The target, a bacterial DUF952 domain-containing protein: MSTIYKICPASAWREAERQGAFRGSADDKLDGFIHFSTASQVAGTVAKHFAGQTGLFLIAVDAEALGPALKWERSRGGELFPHLYGELDTGAVTEILDLRARSDGSHDIPELAS

The starting design, a 75-residue minibinder: LAERLKGLSEEEQEKVRTEHQFERHKAALAEFKAEAEAAIKAGLVSEAERAKILAEGKRMEDDIEDLKDLLKMFQ

Backbone model:
């Protein structure tokens, strides 16, 4: 199993669906790749970058479907994270999950495939 | 960037991509600071907006420090 997740605003994803591709968040564009997280990394990513935000999706993608543009690169702490050097074709998505915010700004992370 | 990657090993390419990311982040912070300073001087920034600007600058600085630490791991 090689499912990876993109966290993004629902509105941004709906626009990507209209276009057929997700081209990345502002941060993704700054870095030059689309940031993904594994199932085990999602909680940390949400806490660090998305606290207090509402209207978020978890976009599940089969990592093997992305080919060589997907690279596993070191990030803070030396842990490998999946980085996509290219656009995410919306046809590669296997599941879209709601990432529901709690009143304290944390999120209810659904059960994820790993 | 692509020209710098030619002929390099995967590990060397990762280091070069990380160096490029670091330089892009430094440039973005410099631009952010210049824009924020100009807006504050022009009286275009509320107290609430000023707090958001400071928080964003801190996040950008933290990201730069993370990349700096990561580059040390490549030696």
């Amino acid at each position: 199993m090689s499912t990876i997740y993109k966290i993004c605003p629902a509105s941004a994803w709906r626009e990507a669906e209209r276009q057929g591709a997700f081209r990345g968040s502002a941060d993704d564009k700054l870095d030059g790749f689309i940031h993904f997280s594994t199932a085990s990394q999602v909680a940390g990513t949400v806490a660090k970058h998305f606290a207090g935000q509402t209207g978020l999706f978890l976009i599940a993608v089969d990592a093997e479907a992305l080919g060589p543009a997907l690279k596993w690169e070191r990030s803070r702490g030396g842990e490998l994270f999946p980085h996509l050097y290219g656009e995410l074709d919306t046809g590669a998505v296997t599941e879209i999950l709601d990432l529901r915010a709690r009143s304290d700004g944390s999120h209810d992370i659904p059960e994820l495939a790993s | 960037l692509a020209e710098r990657l030619k002929g390099l090993s995967e590990e060397e390419q990762e280091k070069v991509r990380t160096e490029h990311q670091f330089e892009r982040h430094k440039a973005a912070l410099a631009e952010f600071k210049a824009e924020a300073e100009a807006a504050i001087k022009a009286g275009l920034v509320s107290e609430a907006e000023r707090a958001k600007i400071l928080a964003e600058g801190k996040r950008m600085e933290d990201d730069i420090e993370d990349l700096k630490d990561l580059l040390k791991m490549f030696q």

The site took in a target helix bearing Lys29, Leu30 and Asp31, the loop residues Phe33 and Tyr85, and a stretch of strand between Lys71 and Gly78. The binder's first helix spanned these elements, while its second lay against target Arg74, Ser75, Arg76 and Gly78. Every structure here, like every gain, loss or neutral effect, was a computational estimate rather than a measurement.

The first step was R17D, in the first helix. Binder Arg17 had made a salt bridge with target Glu73, hydrogen-bonded to Tyr85, and rested against both that ring and the like-charged Lys71. The variant was predicted to bind far worse, and no reliable pose emerged. Aspartate probably fell short of Tyr85 and put a negative charge opposite Glu73.

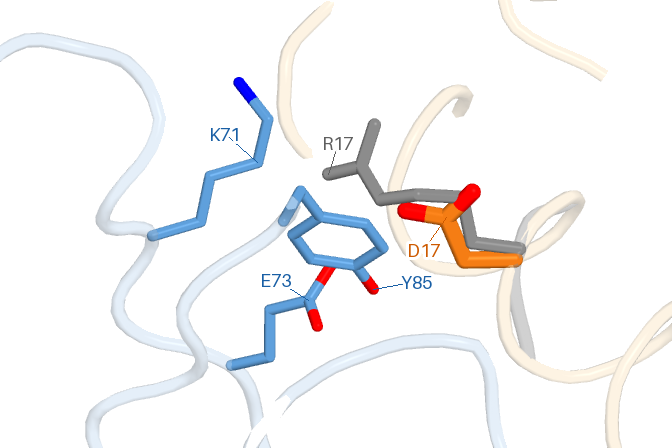
R17D overlaid on the earlier pose, with the old side chain gray, the new one orange and target Lys71, Glu73 and Tyr85 blue. These views use one predicted model apiece and draw its polar contacts as dashes; the text goes by what most predictions agree on, which may be fewer bonds.

R17H put a ring where arginine had engaged target Glu73 and Tyr85. Predicted binding was again much worse, with no dependable placement. Being shorter and mostly neutral, histidine presumably could not sustain the salt bridge.

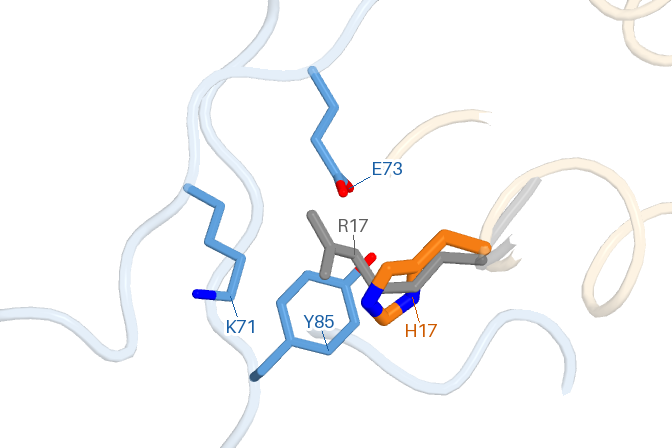
R17H overlaid on the earlier pose, with target Lys71, Glu73 and Tyr85.

Two turns along, R24K replaced an arginine that lay against target Leu30 and hydrogen-bonded to the backbone of Lys29 and Leu30. This design was predicted to bind worse, and its pose was uncertain. Since lysine kept the charge, arginine's reach and broad hydrogen-bonding head seemed to matter.

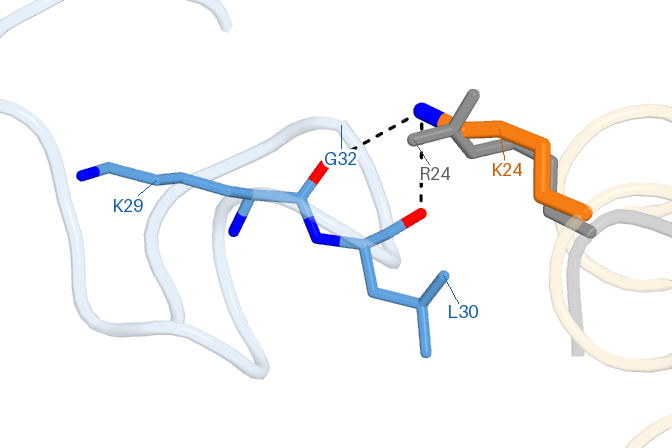
R24K beside target Lys29, Leu30 and Gly32.

In the second helix, D63I changed an aspartate that had no consistent contact with the target. The variant was predicted to bind far better and became the working design. Ile63 only grazed target Asp27, but binder Arg59 gained a salt bridge to that residue. Removing the acid may have eased repulsion from Asp27 and freed Arg59 to pair with it.

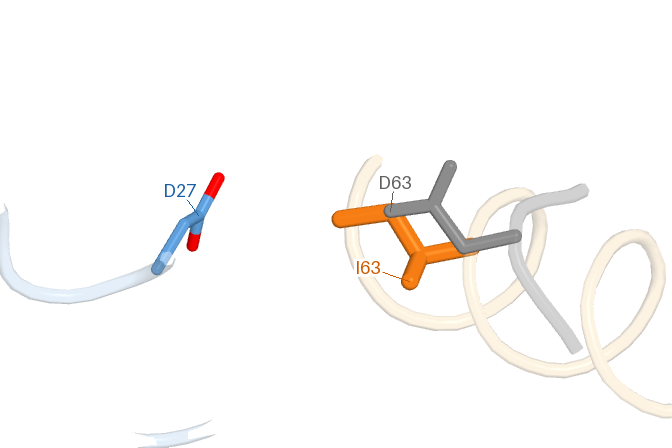
D63I with target Asp27.

R24W came next, at an arginine that now held just the backbone of target Lys29. The tryptophan design was predicted to bind much worse. It adopted a different pose, with Trp24 touching and hydrogen-bonding to target Asp31, which apparently did not make up for the original arrangement.

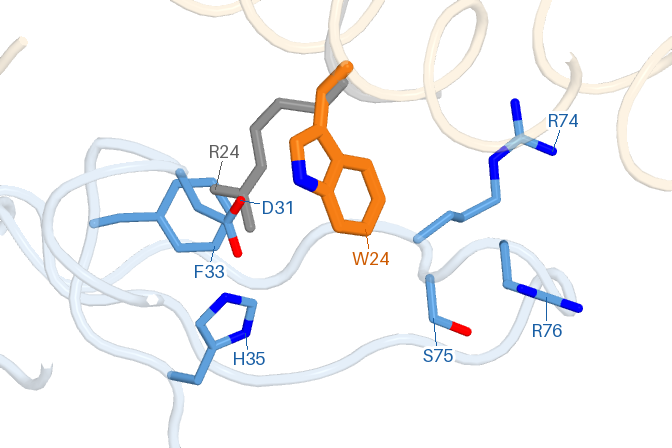
R24W with the old binder overlaid on the new pose, near target Asp31, Phe33, His35 and Arg74 to Arg76.

D66R reversed the charge of second-helix Asp66, which had lain against target Arg76 in a salt bridge. Far worse binding was predicted, and the complex had no well-defined arrangement. An attraction had most likely become a repulsion.

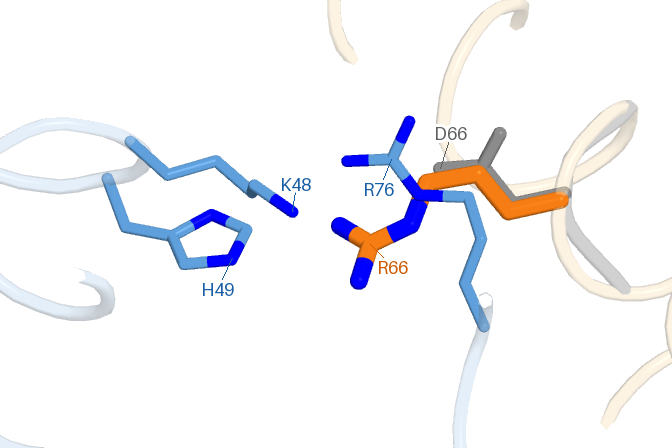
D66R overlaid on the earlier pose, with target Lys48, His49 and Arg76.

With R24L, a hydrocarbon side chain replaced the arginine bonded to the backbone of target Lys29. It was predicted to bind worse than the working design. The binder sat differently, with Leu24 against target Phe33, perhaps because leucine could not supply the hydrogen bond that had helped position the helix.

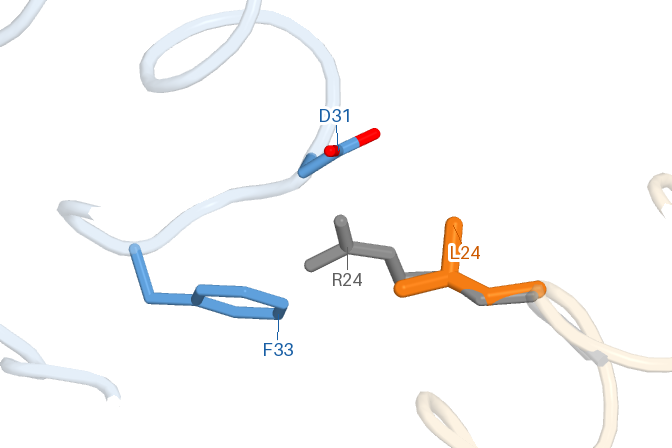
R24L with the old binder overlaid on the new pose, near target Asp31 and Phe33.

Q21Y altered a first-helix glutamine that hydrogen-bonded to target Asp31 and nestled against both Asp31 and Phe33. The prediction was for much worse binding, without a trustworthy pose. Tyrosine can donate a hydrogen bond too, but its rigid ring probably fitted this spot poorly.

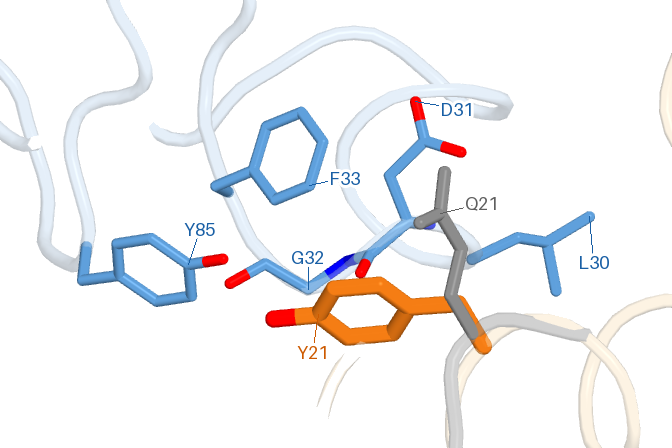
Q21Y overlaid on the earlier pose, with target Leu30, Asp31, Phe33 and Tyr85.

Q21H set a smaller ring in glutamine's place beside target Asp31 and Phe33. It too was predicted to bind far worse and could not be placed with confidence. Together, the two edits suggested that meeting Asp31 from here took a flexible side chain.

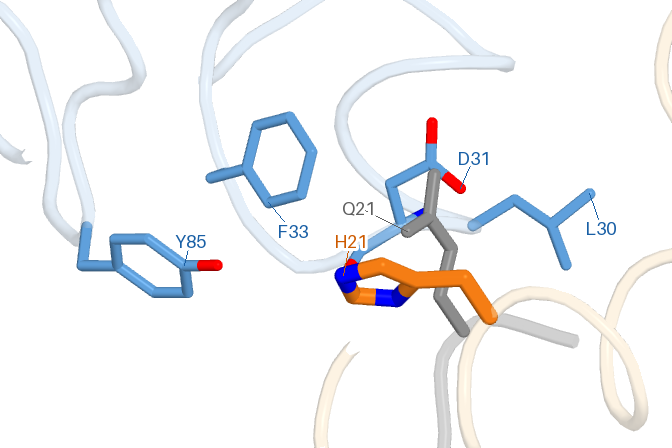
Q21H among target Leu30, Asp31, Phe33 and Tyr85.

D66Y exchanged the acidic partner of target Arg76 for a neutral aromatic residue. Modelled binding was much worse, and the pose was unresolved. Repulsion could not explain this case, so the lost negative charge or the added bulk probably hurt both replacements of Asp66.

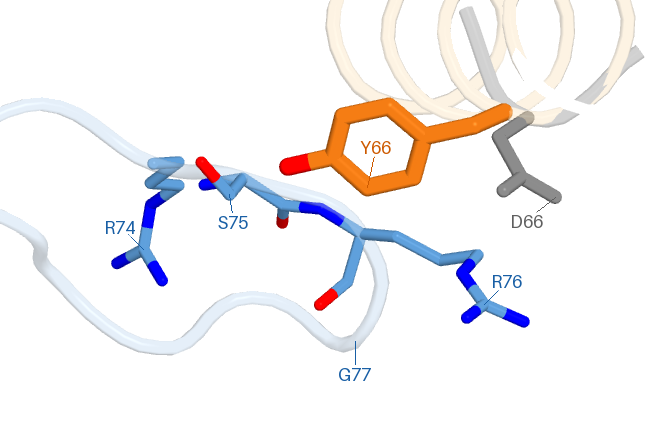
D66Y overlaid on the earlier pose, with target Arg74, Ser75, Arg76 and Gly77.

R24T put a short, branched residue where arginine had reached the backbone of target Lys29. This variant was predicted to bind far worse. Thr24 touched target Leu30 without that hydrogen bond, and binder Arg17 lost its own to Tyr85. Threonine was likely too short to stand in for arginine, and it generally suits helices poorly.

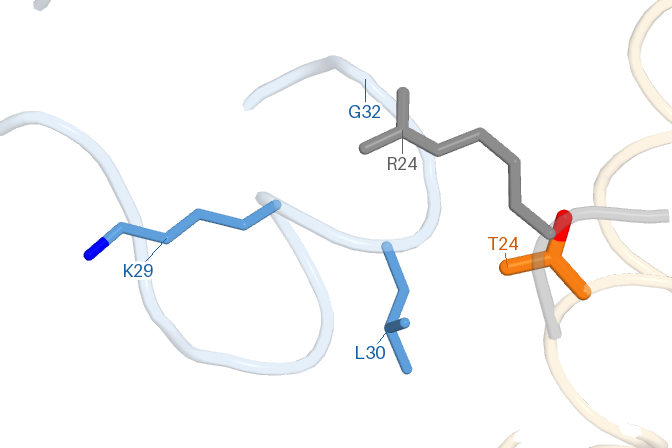
R24T next to target Lys29, Leu30 and Gly32.

R17Y removed the arginine that paired with target Glu73 and lay along Lys71 and Tyr85. Binding was computed to be much worse, with no convincing pose. Like aspartate and histidine, tyrosine lacked a long, positively charged arm for Glu73, the likeliest common cause.

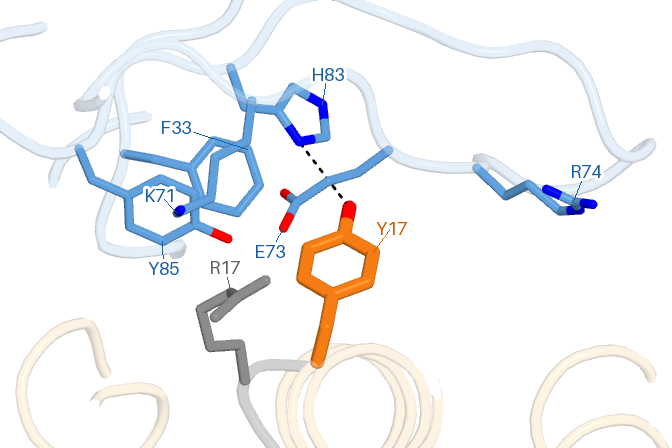
R17Y amid target Phe33, Lys71, Glu73, Arg74, His83 and Tyr85.

In the first helix, H25N replaced a histidine that leaned on target Leu30 and hydrogen-bonded to Asp31. The asparagine version was predicted to bind far worse, and its position on the target was unclear. The smaller side chain may have been unable to cover Leu30 and reach Asp31 at once.

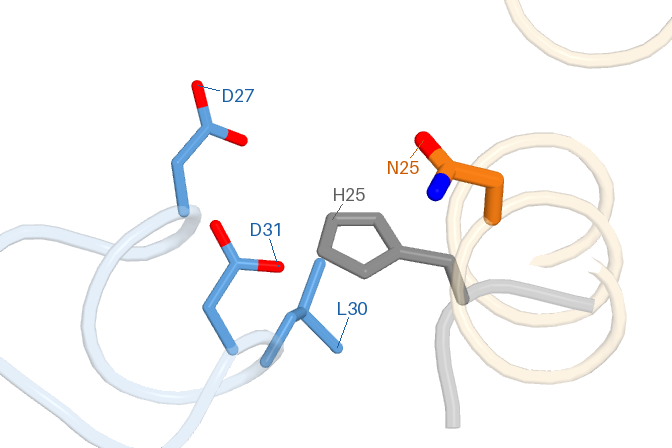
H25N with target Asp27, Leu30 and Asp31.

H25R swapped the same histidine, with its contacts to target Leu30 and Asp31, for a longer, charged residue. Predicted to bind better, it joined D63I in the working design. Arg25 stayed against Leu30 and formed salt bridges with Asp27 and Asp31, so length and positive charge appeared to suit this acidic patch. Elsewhere, binder Ile63 settled against target His49, while Arg17 lost its hydrogen bond to Tyr85, suggesting that this bond was dispensable.

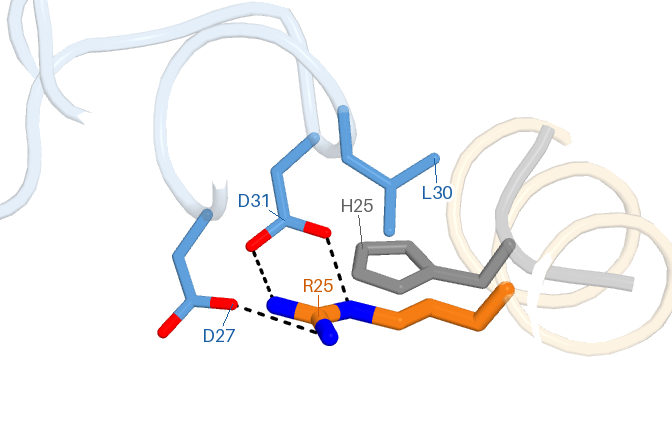
H25R with target Asp27, Leu30 and Asp31.

Q21R brought arginine to the position where glutamine hydrogen-bonded to target Asp31 and touched Phe33. Predicted binding was about the same, and the working design kept Gln21. Arg21 contacted both residues and made a salt bridge with Asp31; binder Arg17 regained its bond to Tyr85, and binder Met73 met target Arg74. A flexible hydrogen-bond donor seemed acceptable here, though the contacts did not explain why the additions brought no gain.

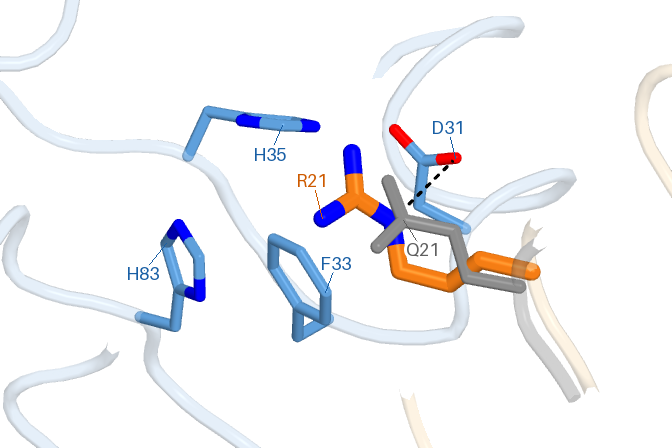
Q21R near target Asp31, Phe33, His35 and His83.

R25Y placed an aromatic ring where arginine had bridged target Asp27 and Asp31 while resting on Leu30. The design was predicted to bind much worse and yielded no reliable pose. Size alone was apparently not enough, as neutral tyrosine could not form those salt bridges.

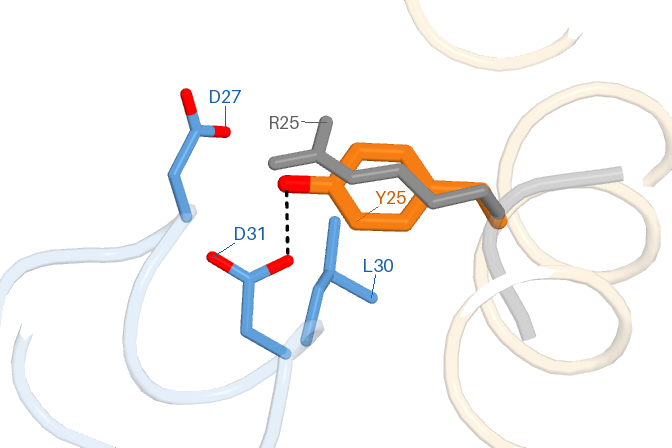
R25Y with target Asp27, Leu30 and Asp31.

L70V shortened a second-helix leucine that sat against target Arg74 and Ser75. The valine variant was predicted to bind better, and the edit was kept. Val70 touched the same residues, while binder Arg59 came to rest on target His49. The smaller side chain may have let the helix seat more closely, but its own contacts gave no clear explanation.

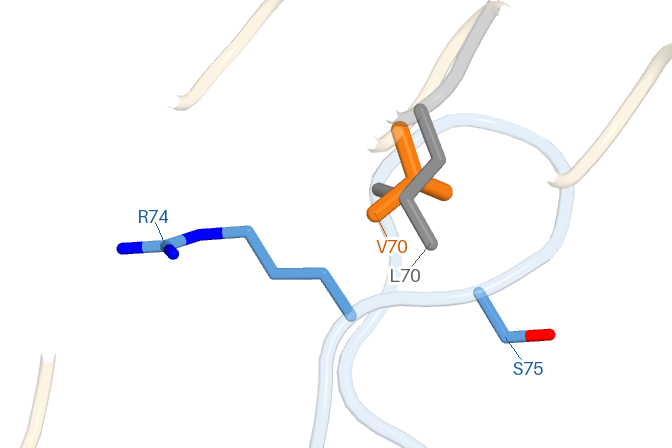
L70V against target Arg74 and Ser75.

The best design overall carried H25R, D63I and L70V, had a confidently modelled interface, and was predicted to bind far better than the start: LAERLKGLSEEEQEKVRTEHQFERRKAALAEFKAEAEAAIKAGLVSEAERAKILAEGKRMEDIIEDLKDVLKMFQ

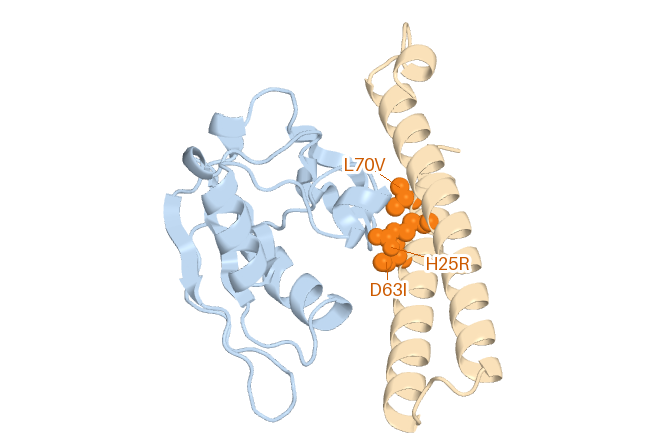
The final complex, with the target pale blue, the binder pale orange and the side chains that differ from the start as orange spheres.

On the binder's first helix, the predictions favored long, flexible, polar side chains: Arg17 for target Glu73 and Tyr85, Arg24 for the backbone of Lys29 and Leu30, and Arg25 for Asp27 and Asp31. Position 21 accepted glutamine or arginine against target Asp31 and Phe33. Binder Glu11 and Glu14 paired with target Arg74 in the final model, though neither was varied.

On the second helix, they favored isoleucine over aspartate at 63, beside target His49, with binder Arg59 engaging Asp27 and His49, and valine over leucine at 70, against target Arg74 and Ser75. Aspartate was the preferred residue at 66, next to target Arg76, although the final model showed contact there without the salt bridge. The changes to avoid, by these predictions, were aromatic rings at binder positions 17, 21, 24, 25 and 66, shorter substitutes for the first-helix arginines (even lysine at 24), and charge reversals opposite target Glu73 or Arg76.